Antibody Fv design against a cyclophilin TM1367-like protein

The target, a cyclophilin TM1367-like domain-containing protein from Hyphomicrobiales, possibly shown as just one domain: MSTTVRITIGDTAIDAVCRDTPTARAVVEACPFTAEANVWGEEVFFSAPIDAGDEADQKQVVEPGEIAYWVQGGAIAIGFGPTPASTGDEIRLVAPTNIWADAVGDVRALKAAKAGDPVRVEAV

The starting Fv, numbered sequentially along each chain: VH: QVQLVQSGAEVKKPGASVKVSCKASGYNILYSYINWVRQAPGQGLEWMGNIKPKKGETNYNEKFKNRVTMTRDTSTSTVYMELSSLRSEDTAVYYCAREQLLYFAYWGQGTLVTVSS VL: DIVMTQSPDSLAVSLGERATINCKSSQSAGYLDEGLYLLTWYQQKPGQPPKLLIYWAQLQRSGVPDRFSGSGSGTDFTLTISSLQAEDVAVYYCQNYDEDSYTFGGGTKVEIK

The site centres on a largely nonpolar patch of target strand residues, W40, F45 and W70, which VL W56 and its neighbours cover along with VH L101 and L102. On one side, CDR-L1 meets target Q72, V94, A95, Q60 and R92. On the other, CDR-H1 and CDR-H2 meet the target loop P49 to D51. All structures and effects on binding here are computed predictions, not measurements.

The first variant is VL Y31->Q, and it underperforms the start in silico by a wide margin. The tyrosine, in CDR-L1, hydrogen-bonds to target W70 and Q72 while lying against both and against V94 and A95. Glutamine holds no lasting contact, and the neighbouring loop residues change partners. A polar group alone seems insufficient without a ring to position it.

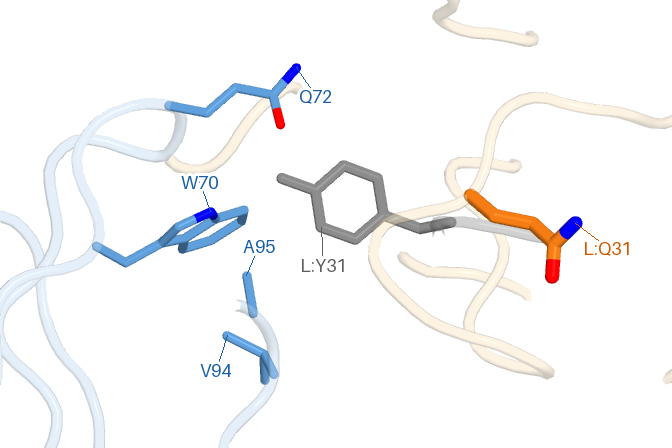
VL Y31->Q beside target W70, Q72, V94 and A95, with the old side chain gray, the new one orange and the target's residues blue. Each close-up shows one of several predicted models, with close polar atoms joined by dashes; the text counts only contacts that most of the models share.

With VL L32->S and VL W56->P together, the modelled interaction gets much weaker. L32 rests on target A95, and W56, in CDR-L2, spans W40, F45, W70 and V94. The variant has no reliably predicted binding position. Losing the broad indole is the likelier cause, though the two substitutions cannot be separated.

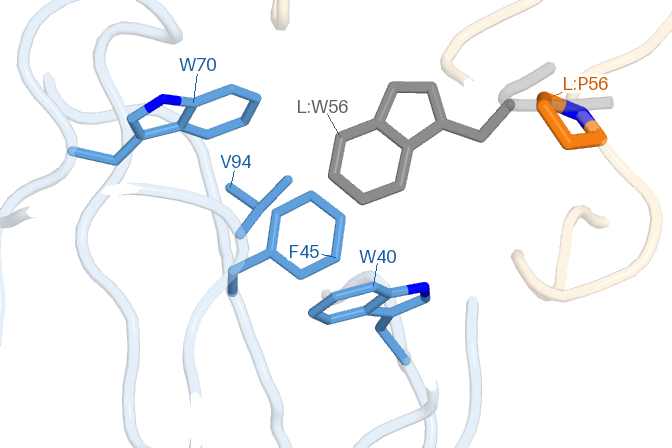
VL W56->P with target W40, F45, W70 and V94.

VL L32->Y outperforms the start in silico and becomes the incumbent. Where leucine meets only target A95, tyrosine also reaches Q60 and P96. Aromatic rings sit well against proline, which may explain the gain. Nearby, VL D33 takes over from VL E34 the hydrogen bond to target Q60 and the salt bridge to R92.

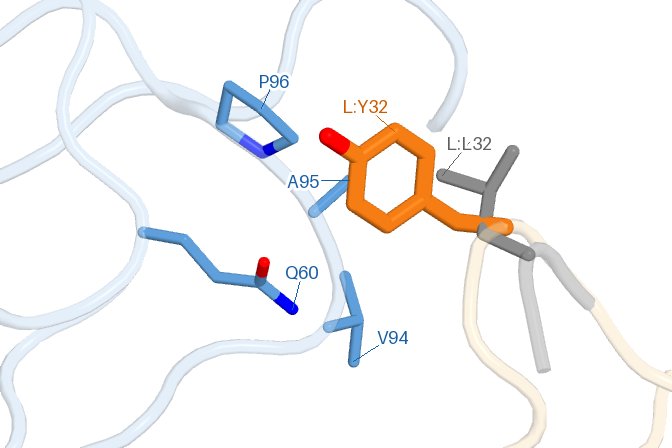
VL L32->Y with target Q60, V94, A95 and P96.

Next comes VH L101->R, which makes the modelled interaction far weaker. The CDR-H3 leucine lies on target F45, whereas with arginine the Fv finds no dependable placement. Burying a charge against this aromatic surface is probably costly.

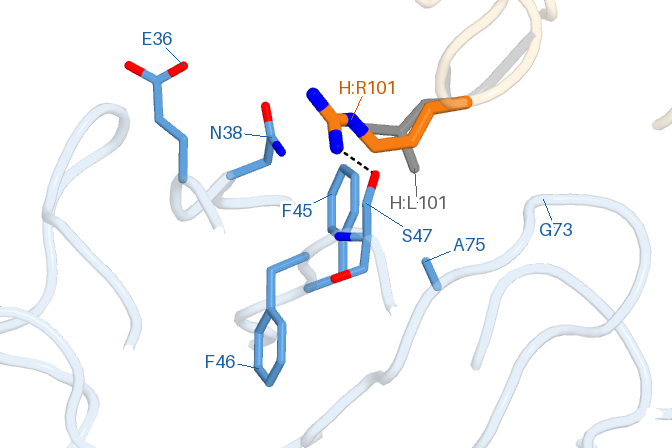
VH L101->R with target E36, N38, F45, F46, S47, G73 and A75.

Pairing VH Q100->D with VL Y97->L leaves the modelled interaction about level, so the incumbent stays. VH position 100 only grazes target S47 with either side chain. In CDR-L3, leucine gives up the tyrosine's hydrogen bond and close fit to target Q72, while VH L102 gains contact with that residue. The bond appears dispensable, or its loss is offset.

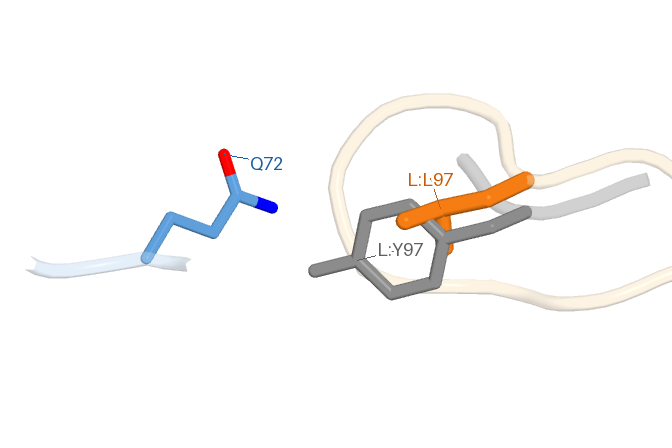
VL Y97->L with target Q72.

The variant carrying VH K55->R and VH L101->F outperforms the incumbent in silico, and both substitutions are carried forward. In CDR-H2, the lysine only brushes target D51, but arginine forms a salt bridge with it. Phenylalanine keeps the leucine's contact with target F45 and adds F46, W70 and A75, and VH L102 settles against Q72. Better charge pairing and fuller nonpolar packing could each contribute. The gain comes despite VL Y32 leaving target Q60, VL Y55 losing its hydrogen bond to N38, and VL L59 leaving W40.

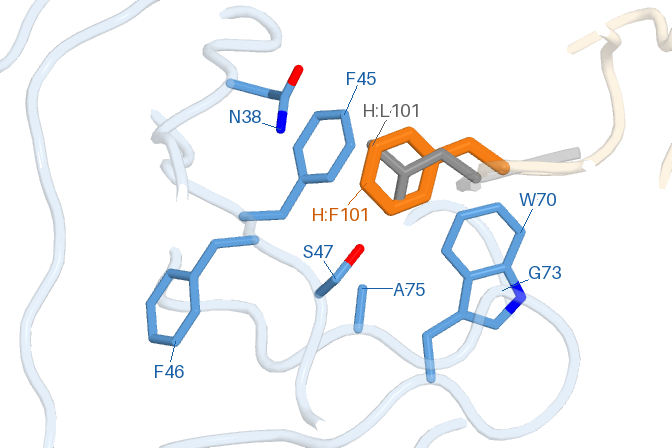
VH L101->F with target N38, F45, F46, S47, W70, G73 and A75.

Under VH Y31->T and VL W56->Q, the modelled interaction weakens sharply. The CDR-H1 tyrosine covers target P49, I50 and D51, and the tryptophan covers the central patch. With smaller polar residues at both positions, the prediction cannot place the Fv with confidence. Either loss could be responsible, although both variants that replace VL W56 share this result.

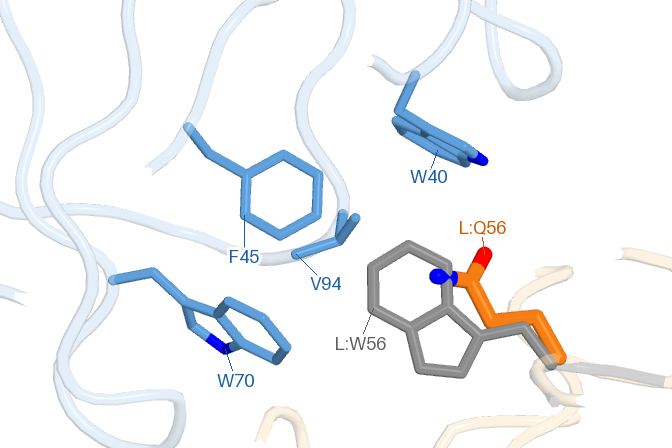
VL W56->Q, with the variant laid onto the earlier design's pose, beside target W40, F45, W70 and V94.

Combining VL Y31->L with VL G35->V underperforms heavily in silico. Leucine retains only a glancing touch on target Q72. Valine gains packing against target A85 and V94, and VL Y32 picks up W70, but VL D33 loses Q60 and R92 and VL W56 loses V94. Replacing glycine may strain the loop. Still, with the earlier glutamine, the result suggests that neither polarity nor nonpolar bulk alone replaces VL Y31.

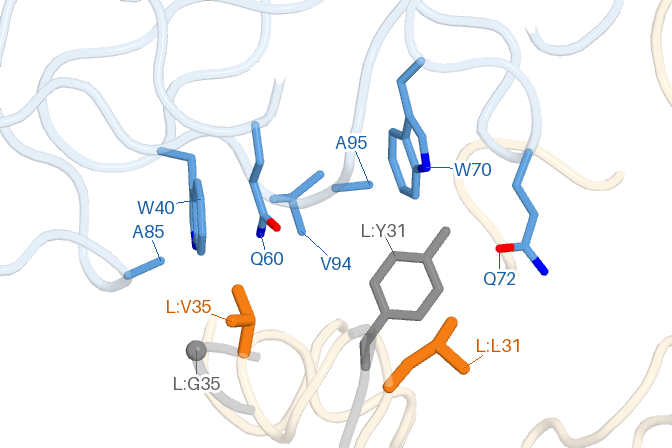
VL Y31->L and VL G35->V with target W40, Q60, W70, Q72, A85, V94 and A95.

VH Y31->R with VH F101->M gives a much weaker modelled interaction. Arginine keeps target P49 but loses I50 and D51, forming no salt bridge despite its charge. Methionine keeps target F45 and A75 and makes a backbone hydrogen bond with G73, but loses F46 and W70. New hydrogen bonds from VL Y55 to target N38 and VL S62 to E36 evidently do not make up for the two missing rings, whose separate costs are unknown.

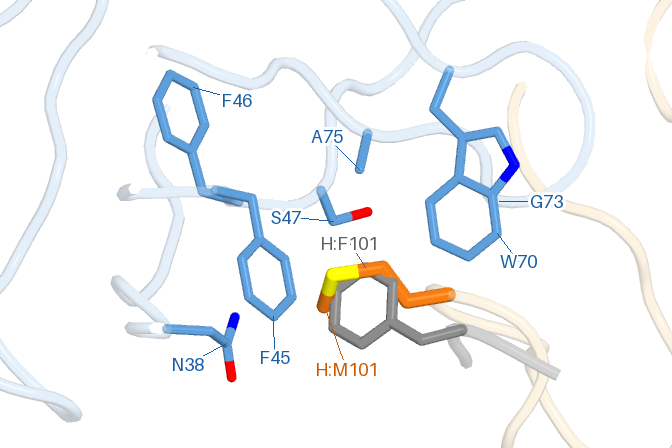
VH F101->M with target N38, F45, F46, S47, W70, G73 and A75.

For VH K52->Y with VH Y103->A, the modelled interaction gets stronger, making this the new incumbent. K52, which pairs with target D51 in the starting design, has no persistent contact by this stage. Tyrosine lies against D51, and VH K54 gains a salt bridge to it. VL L59 also returns to target W40, while VL Y97 loses its packing on Q72. VH position 103 has no stable target contact before or after, so any effect there is presumably indirect. A better fit around D51 is a plausible reason, but neither substitution is tested alone.

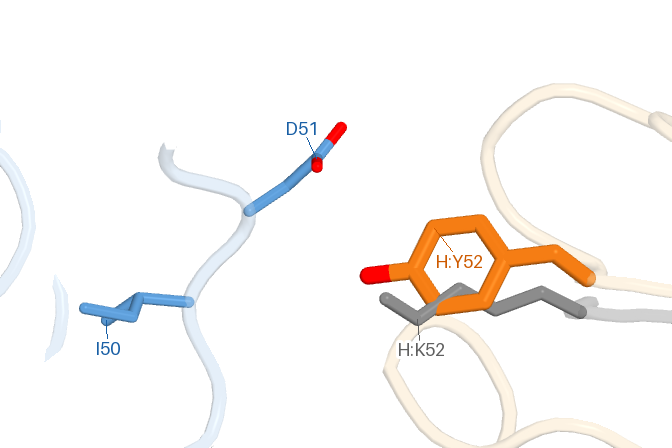
VH K52->Y with target I50 and D51.

VL G30->A plus VL D33->T performs much like the incumbent in silico and is not kept. VL position 30 stays clear of the target. Threonine trades the aspartate's bonds to target Q60 and R92 for simple packing on R92, and VL Y97 regains its packing on Q72. That salt bridge may be worth little, as is common where water competes for the charges.

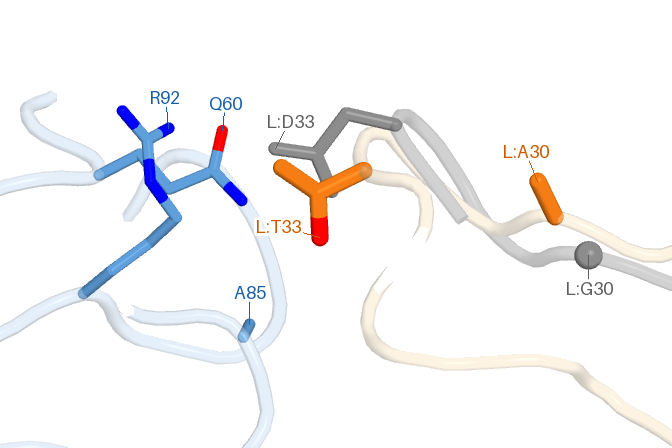
VL D33->T and VL G30->A with target Q60, A85 and R92.

After VL Y32->F and VL S62->E, the modelled interaction is essentially unchanged, and the incumbent stands. Phenylalanine meets target A95 and P96 just as tyrosine does, suggesting that the ring matters more than the hydroxyl. VL position 62 remains marginal, skimming target E36 and G116 as serine and A115 and G116 as glutamate.

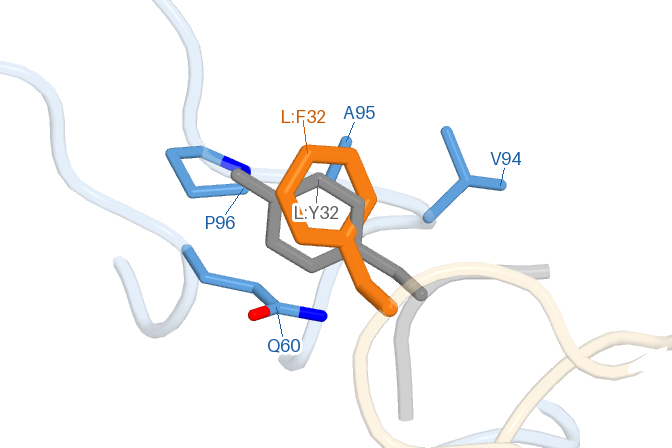
VL Y32->F with target Q60, V94, A95 and P96.

On its own, VH Y31->F roughly ties the incumbent in silico and is not adopted. Phenylalanine preserves the contacts with target P49, I50 and D51, so the hydroxyl appears to add little here.

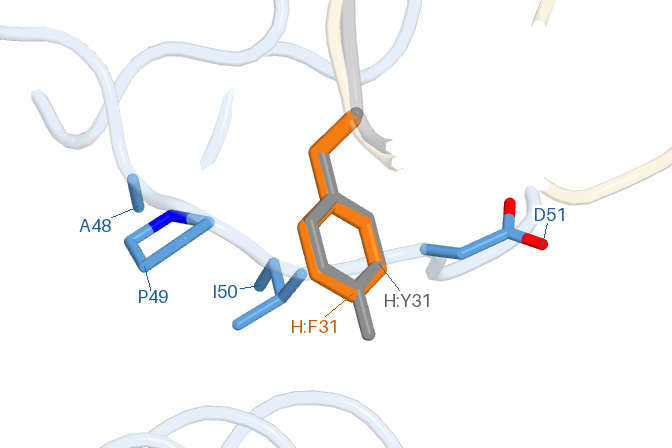
VH Y31->F with target A48, P49, I50 and D51.

Substituting VH Y31->K and VH Y52->W leaves the modelled interaction far weaker. Lysine, like arginine before it, holds only target P49, while tryptophan still lies on D51. Across the interface, VL Y31 loses target V94 and VL D33 loses its hydrogen bond to Q60. The pattern points to the missing ring at VH 31, though the bulkier tryptophan may share the cost.

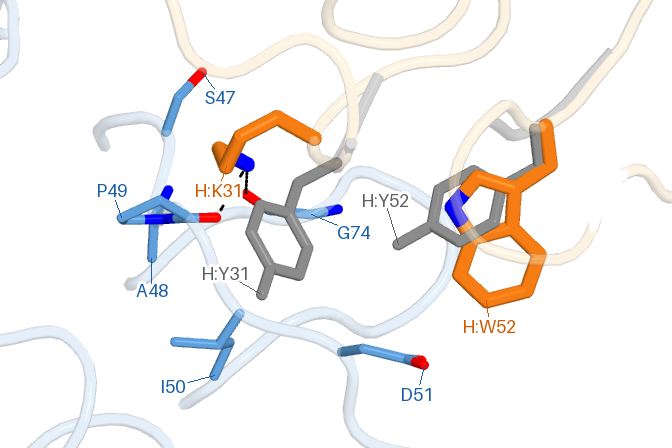
VH Y31->K and VH Y52->W with target S47, A48, P49, I50, D51 and G74.

VL D98->H makes no appreciable difference in silico, and the incumbent is retained. Neither side chain at this CDR-L3 position keeps contact with the target, which fits the indifference to losing a charge.

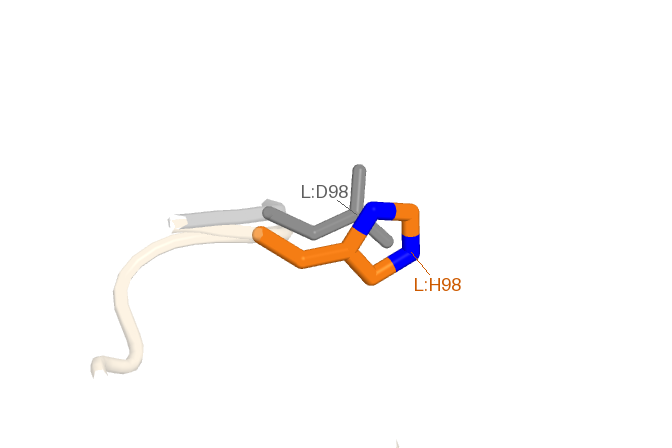
VL D98->H, with no target residue close enough to be drawn.

The best design overall carries VL L32->Y and VH K52->Y, K55->R, L101->F and Y103->A. Its interface is confidently predicted, and it far outperforms the start in silico.

The final sequence: VH: QVQLVQSGAEVKKPGASVKVSCKASGYNILYSYINWVRQAPGQGLEWMGNIYPKRGETNYNEKFKNRVTMTRDTSTSTVYMELSSLRSEDTAVYYCAREQFLAFAYWGQGTLVTVSS VL: DIVMTQSPDSLAVSLGERATINCKSSQSAGYYDEGLYLLTWYQQKPGQPPKLLIYWAQLQRSGVPDRFSGSGSGTDFTLTISSLQAEDVAVYYCQNYDEDSYTFGGGTKVEIK

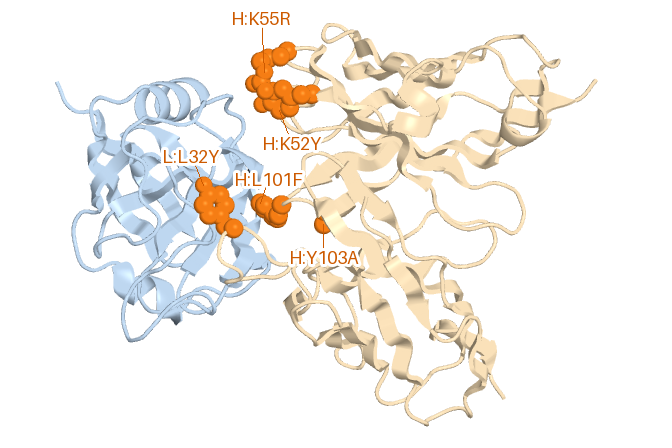
The whole final complex, with the target pale blue, the binder pale orange and side chains that differ from the start as orange spheres.

On this target, the predictions favor aromatic rings across the interface. The clearest case is tyrosine at VL 31, which combines packing with hydrogen bonds to target W70 and Q72. Tyrosine or phenylalanine suits VL 32, against target A95 and P96, and VH 31, against P49 to D51. The central patch appears to want tryptophan at VL 56 and phenylalanine at VH 101, and target D51 is well served by tyrosine at VH 52 with basic residues at VH 54 and 55, though these preferences rest on paired substitutions.

The predictions argue against arginine at VH 101 and glutamine or leucine at VL 31. With less certainty, they disfavor non-aromatic residues at VH 31 and VL 56, even positive ones at VH 31 beside target D51. VH 100 and VL 30, 33, 62, 97 and 98 tolerate the substitutions tried without a predicted gain, so keeping the rings in place looks more valuable than adjusting these polar or peripheral positions.